Designing a minibinder for an Asgard ArsR family regulator

The starting design is a helical minibinder of 79 residues that lays its first two helices against an ArsR family transcriptional regulator from the Asgard group. None of these binders was made or tested; all structures and binding effects are computed.

Target sequence: MAKIFEYMLNHSHISPGKRKVMEPINLTESDIEELSKVFQTLSDPSRLRIIEILTQDENITVSEIAERVNLSVSSVSHQLSKLKDRGFVGAKKIGRKAIYRVKDDCIYSILRRATVHVRDQ

Starting design: SEEEDEEFFNGLSEAWALTDELSPEAQERARPRLDSFFKPVADFYGGDEEEDEEDEEFEAILRRRLRELIEYLRELAAQ

Here is the predicted structure of the unmutated complex.
């Protein structure tokens, strides 16, 4: 018991009564415009589902995505084109398959953090 | 080739950009043509088979059909 108590004290030292210091966010007008486009692109439920699927299966095809989201192949191709045009996903031929993948972890990180926020409300 | 693959994916993006510029009515008129193009494309590039010589010929057909689709969409946009 005493050793557990000492462990908790050593790993739980947060200064009571002090606010967490928040770093300022400093955005240019160009940053505001580009961020608005990012969030506009991510505001579509079908695109969010497609991104989720792409993070779960790196080898999924357009036809398989269409089956999972219950949309036509052309609709999924359209949504992937919008994501690709924004730089969120890339398209590459691997063997015979056309594969779409999330291009970097930025959008992934945004969605993960937003999910935590939503669940904590 | 990688260059040809990139041109094809960029062409798919162009077809959707042209479609997005159409009125809602013209988009609905184009829908059957878009569906008939994208379904075979998804089937071909979703296959598990190894590439072979017949794949090159079919890819050339798909590239020709994409050019035809883009021309059709441009004609609709000009109306």
């Amino acid at each position: 018991m005493a050793k557990i108590f000492e462990y908790m004290l050593n790993h739980s030292h947060i200064s009571p009564g002090k606010r967490k210091v928040m770093e300022p966010i400093n955005l240019t007008e160009s940053d505001i415009e580009e961020l608005s486009k990012v969030f506009q692109t991510l505001s579509d439920p079908s695109r969010l589902r497609i991104i989720e699927i792409l993070t779960q299966d790196e080898n999924i095809t357009v036809s398989e995505i269409a089956e999972r989201v219950n949309l036509s192949v052309s609709s999924v191709s359209h949504q992937l084109s919008k994501l690709k045009d924004r730089g969120f996903v890339g398209a590459k031929k691997i063997g015979r398959k056309a594969i779409y993948r999330v291009k970097d972890d930025c959008i992934y990180s945004i969605l993960r953090r937003a999910t935590v926020h939503v669940r904590d409300q | 080739s990688e260059e040809e693959d990139e041109e094809f994916f960029n062409g798919l993006s162009e077809a959707w950009a042209l479609t997005d510029e159409l009125s809602p009515e013209a988009q609905e008129r184009a829908r059957p043509r878009l569906d008939s193009f994208f379904k075979p494309v998804a089937d071909f590039y979703g296959g598990d088979e190894e590439e072979d010589e017949e794949d090159e010929e079919f890819e050339a057909i798909l590239r020709r059909r994409l050019r035809e689709l883009i021309e059709y969409l441009r004609e609709l946009a000009a109306q």

On binder helix 1, Phe9 rests against target strand residues Ala91, Lys92 and Ala98, while Trp16 lies along a target helix at Ser74, Ser77, His78 and Ser81. On binder helix 2, Phe38 and Ala42 meet that same helix, and Tyr45 shares a backbone hydrogen bond with target Ala98. Acidic residues in the binder's following loop and helix 3 pair with target Lys93, Arg96 and Lys97. Every change below is made in the binder and judged against the best design so far.

1. True or false: relative to the starting design, Gly46Asp would favor binding? False; predicted binding is about the same. Gly46, in binder helix 2, only grazes target Thr61 and Lys97, whereas aspartate hydrogen-bonds to Thr61 and Ser63. These bonds may merely repay the cost of shedding water, and the change is not kept.

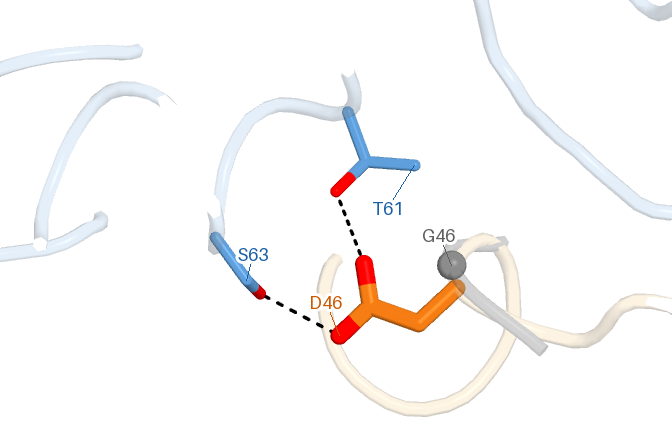
Gly46Asp beside target Thr61 and Ser63, with the old side chain gray, the new one orange and target residues blue. Dashes in these pictures mark polar contacts in a single prediction; a bond that most other predictions lack is treated as absent in the text.

2. Would Asp5Asn/Glu49Gln tighten or loosen the grip on the target? Neither, the prediction suggests. Position 5 in binder helix 1 still leans on target Lys93, and loop position 49 trades a salt bridge with target Arg96 for a hydrogen bond. Neutral amides seem adequate substitutes, and the starting design stays.

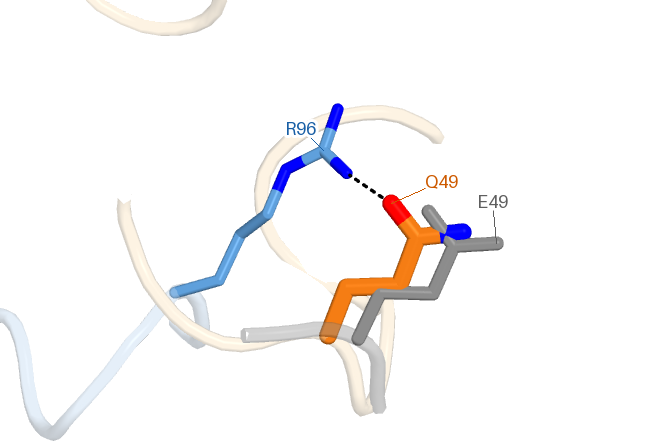
Glu49Gln beside target Arg96.

3. Does Phe9Glu make this a better or a worse binder? A far worse one, as modelled. The ring's packing against target Ala91, Lys92 and Ala98 gives way to a salt bridge with target Lys84. The binder shifts, and its Tyr45 loses the backbone bond to target Ala98. A charged group probably cannot replace nonpolar cover over these strands, and the mutant is dropped.

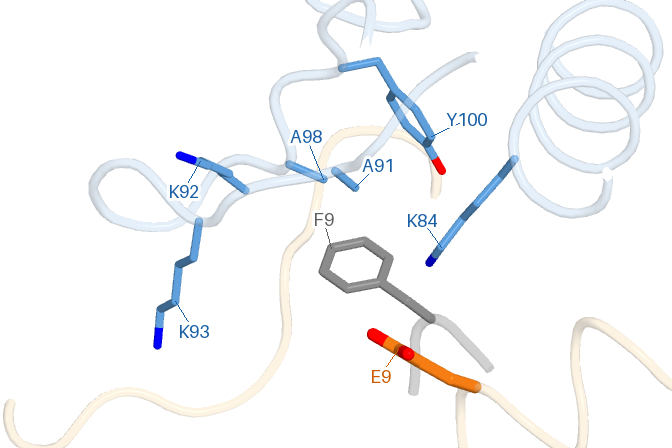
Phe9Glu among target Lys84, Ala91, Lys92 and Ala98.

4. Can Leu34Phe be made without losing binding? No, binding is predicted to drop. Leu34, in binder helix 2, just brushes target Ser74, and phenylalanine finds no lasting contact. Other contacts appear, including binder Phe9 against target Tyr100, so the interface does not explain the decline. Leucine stays.

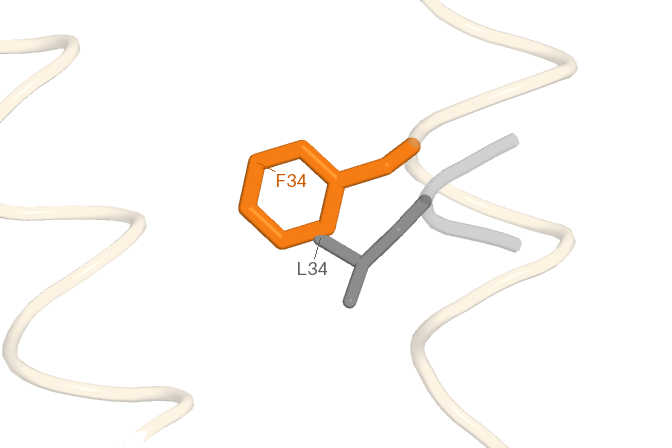
Leu34Phe, with no target residue near enough to draw.

5. True or false: Ala42Phe would favor binding to the target? True, according to the prediction. Alanine reaches only target Val73, while the ring spans Val62, Val73, Ser77 and Ala98. Binder Trp16 also gains a hydrogen bond to target Ser77. The larger side chain probably fills a mostly nonpolar space between the target's helices and strand. This mutant becomes the best design so far.

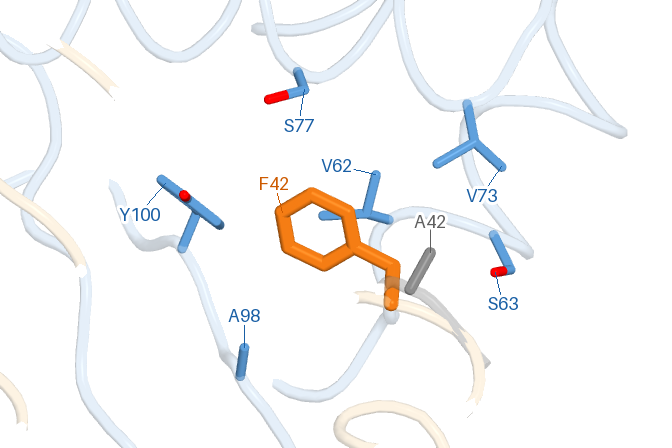
Ala42Phe among target Val62, Val73, Ser77 and Ala98.

6. Would Trp16Thr tighten or loosen the grip? Loosen it, as computed. Threonine still touches target His78 and Ser81 but gives up Ser74 and Ser77, including the hydrogen bond. A small side chain apparently cannot cover this helix as the broad indole ring does, even with a new salt bridge from binder Glu6 to target Lys84. Tryptophan stays.

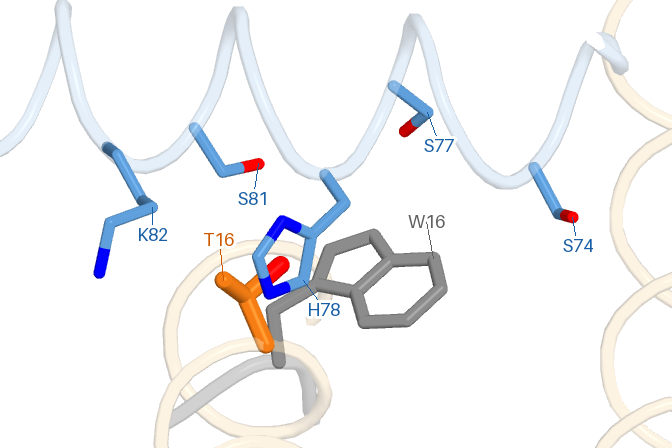
Trp16Thr along target Ser74, Ser77, His78 and Ser81.

7. Is the binder better or worse with Trp16Ile? It is predicted to be far worse. Tryptophan lies along the target helix from Ser74 to Ser81, but the mutant cannot be placed reliably, so its contacts are unknown. Isoleucine is nonpolar yet lacks a flat ring and a hydrogen-bond donor, which suggests that greasiness alone is insufficient here. The change is discarded.

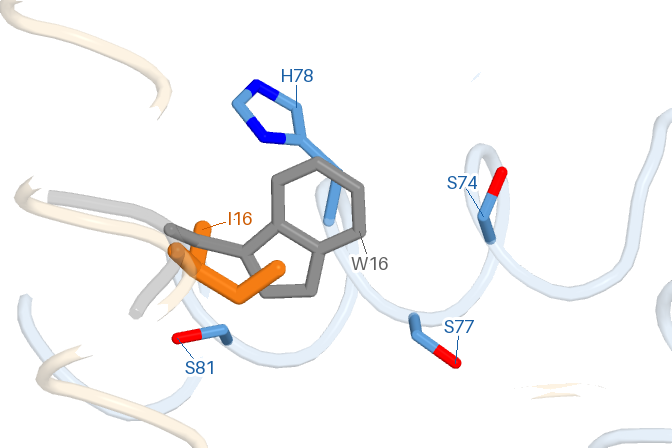
Trp16Ile with target Ser74, Ser77, His78 and Ser81.

8. Can Ser13Asp/Glu51Met go in without costing any binding? Yes, binding is expected to improve. Ser13, in binder helix 1, only skims the target, whereas aspartate hydrogen-bonds to target Ser81 and forms a salt bridge with Lys84. Binder loop residue Glu51 has no stable partner by this stage, and methionine settles against target Arg96. Either charge pairing or packing could be responsible, since neither change is tried alone. Both join Phe42 in the best design so far.

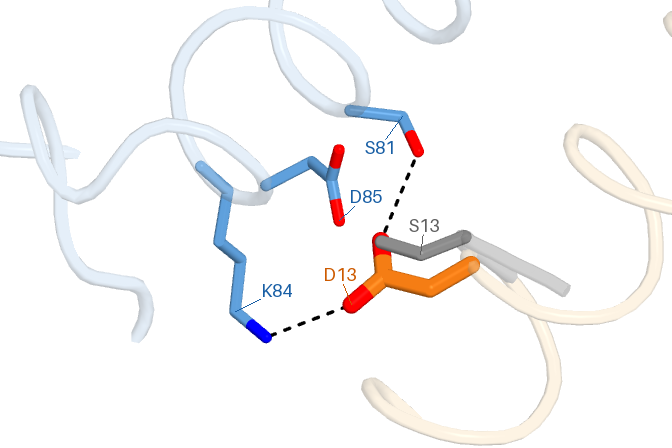
Ser13Asp beside target Ser81, Lys84 and Asp85.

9. True or false: Asp13Glu/Asp20Lys would favor binding? False; it strongly disfavors predicted binding. Beforehand, binder Asp13 engages target Ser81 and Lys84, and Asp20, also in binder helix 1, hydrogen-bonds to target His78. Afterward, no dependable arrangement emerges. Glutamate may be too long, or lysine may suit the histidine poorly, but the effects cannot be separated. Both aspartates stay.

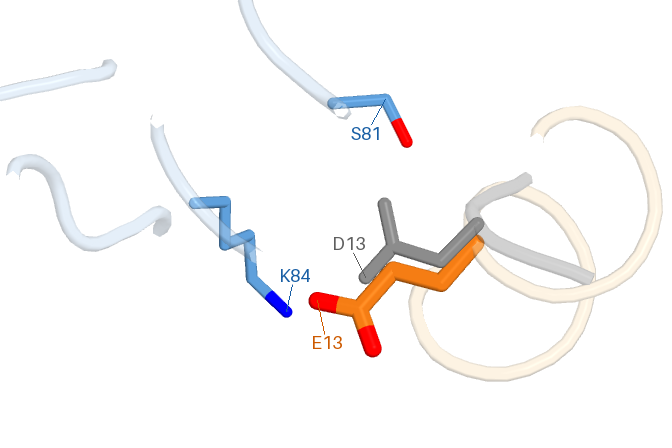
Asp13Glu near target Ser81 and Lys84, with the mutant laid onto the earlier design's pose.

10. Would Leu12Ile strengthen or weaken the hold on the target? Likely neither, by the prediction. This position in binder helix 1 exchanges a glancing contact with target Tyr100 for one with Ser77, and binder Phe42 loses its touch on target Tyr100. So marginal a position seems to accept either isomer, and the change is not kept.

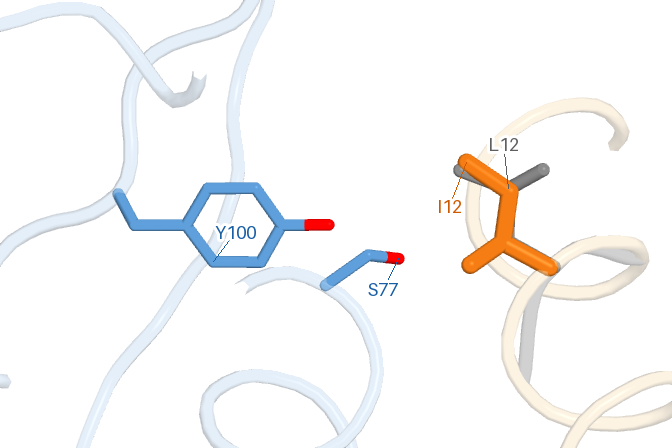
Leu12Ile near target Ser77 and Tyr100.

11. Does Phe42Ala give a better or a worse binder? A worse one, as computed. Alanine retains target Val62 and Val73 but no longer reaches Ser77, Ala98 or Tyr100. Hydrogen bonds from binder Trp16 to target Ser77 and from binder Asp43 to target Ser63 also disappear. This reversal supports the idea that the ring fills useful space, and Phe42 stays.

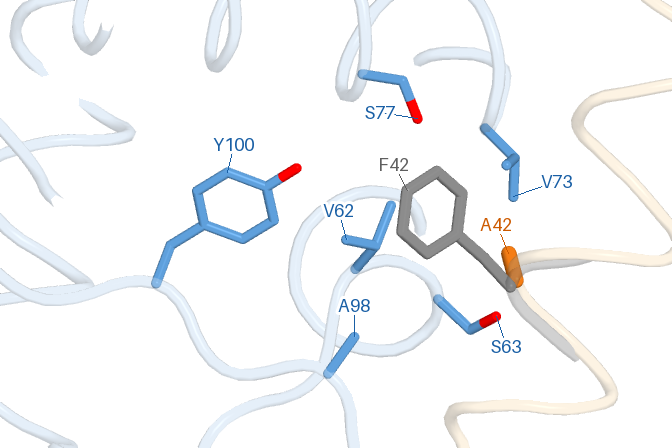
Phe42Ala among target Val62, Val73, Ser77, Ala98 and Tyr100.

12. Can Asp43Tyr be introduced without losing binding? Yes, predicted binding holds steady. Aspartate in binder helix 2 hydrogen-bonds to target Ser63, which tyrosine hardly reaches. That bond appears dispensable, perhaps because water can replace it. The best design so far is unchanged.

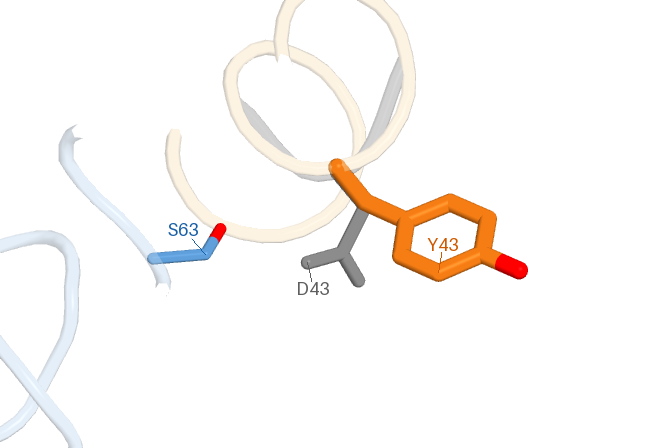
Asp43Tyr beside target Ser63.

13. True or false: Glu50Asp would favor binding? False; modelled binding is essentially unaffected. Either acid in this binder loop makes only faint contact with target Arg96, so shortening the side chain while keeping its charge probably alters little. Glutamate stays.

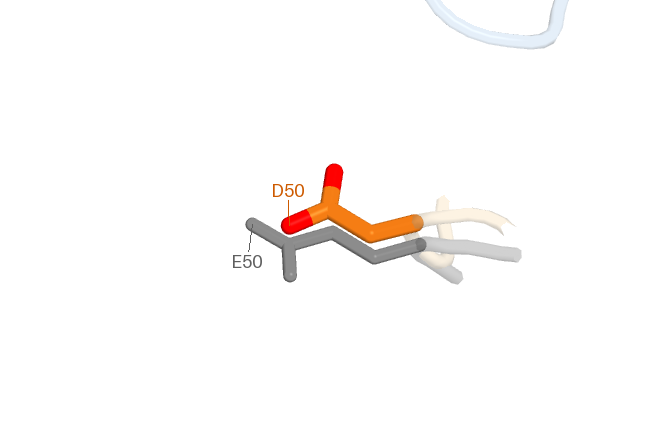
Glu50Asp, with no target residue close enough to show.

14. Would Phe9Leu/Asp55Ala tighten or loosen the grip? Neither is expected. Leucine keeps target Ala91 and Lys92 while letting go of Lys93, Ala98 and Tyr100. In binder helix 3, alanine removes a salt bridge to target Arg96. Set beside Phe9Glu, this suggests that nonpolar character matters more than a ring at position 9, although leucine is not tried alone. Neither change is carried forward.

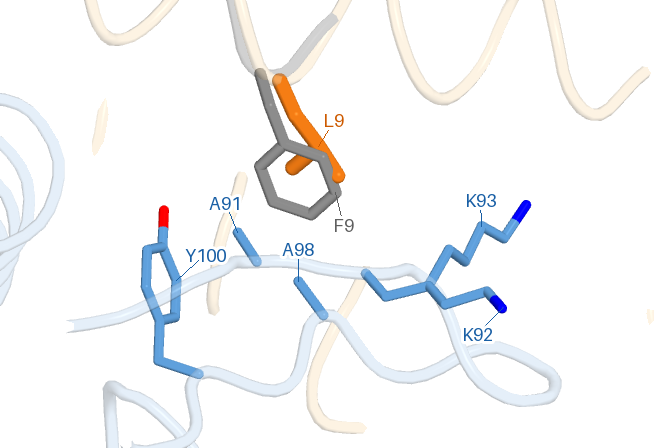
Phe9Leu among target Ala91, Lys92, Lys93, Ala98 and Tyr100.

15. Does Asp5Gln/Leu34Phe turn this into a better or a worse binder? A far worse one, the prediction says. Binder Asp5 has a salt bridge with target Lys93 beforehand, and binder Leu34 grazes target Ser74; the mutant has no trustworthy placement. Glutamine removes the charge, and Leu34Phe is unfavorable alone in mutant 4, so both may contribute. Neither is kept.

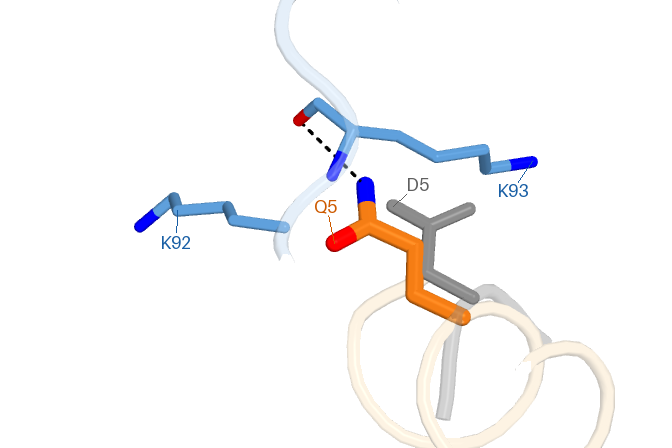
Asp5Gln beside target Lys92 and Lys93.

16. With Asp13 and Met51 now present, can Trp16Thr be made without losing binding? No, predicted binding falls steeply. The binder shifts, and its position 16 leaves target Ser74, Ser77, His78 and Ser81 for target Ile14. The added contacts elsewhere apparently cannot make up for the missing indole, so tryptophan stays.

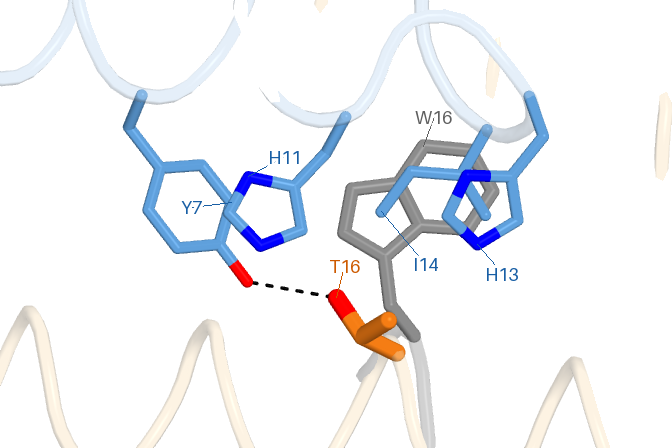
Trp16Thr near target Tyr7, His11, His13 and Ile14, with the old binder laid onto the new pose.

The best design overall is mutant 8, which carries Ser13Asp/Ala42Phe/Glu51Met. It is predicted to bind far better than the starting design, and its interface is modelled with confidence.

Final design: SEEEDEEFFNGLDEAWALTDELSPEAQERARPRLDSFFKPVFDFYGGDEEMDEEDEEFEAILRRRLRELIEYLRELAAQ

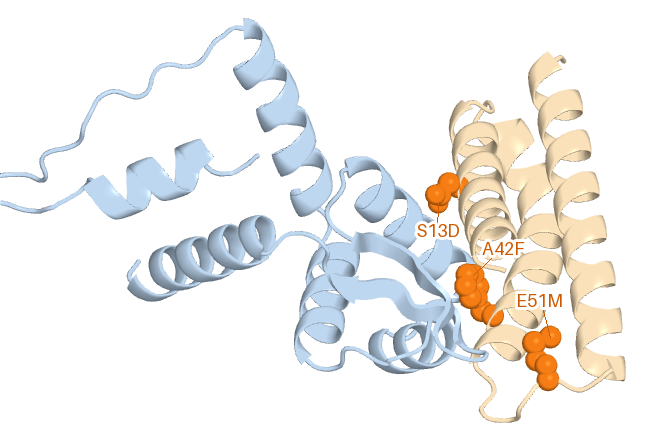
The whole final complex, with the target pale blue, the binder pale orange and the side chains that differ from the start as orange spheres.

For this target, the predictions favor a binder with a broad, largely nonpolar center: tryptophan at 16 along the target's serine-rich helix, phenylalanine at 42 reaching from target Val62 and Val73 to Ala98, and a nonpolar side chain at 9 over the strands. Around that center they favor binder Asp13, facing target Ser81 and Lys84, together with binder Met51 against target Arg96. Binder Phe38, Phe44 and Tyr45 also line the interface but are never varied.

Polar contacts at binder positions 43, 46, 49 and 55 appear to matter less. The predictions argue against a smaller, branched side chain at 16, glutamate at 9, alanine at 42, phenylalanine at 34 with or without Asp5Gln, and the pair Asp13Glu/Asp20Lys.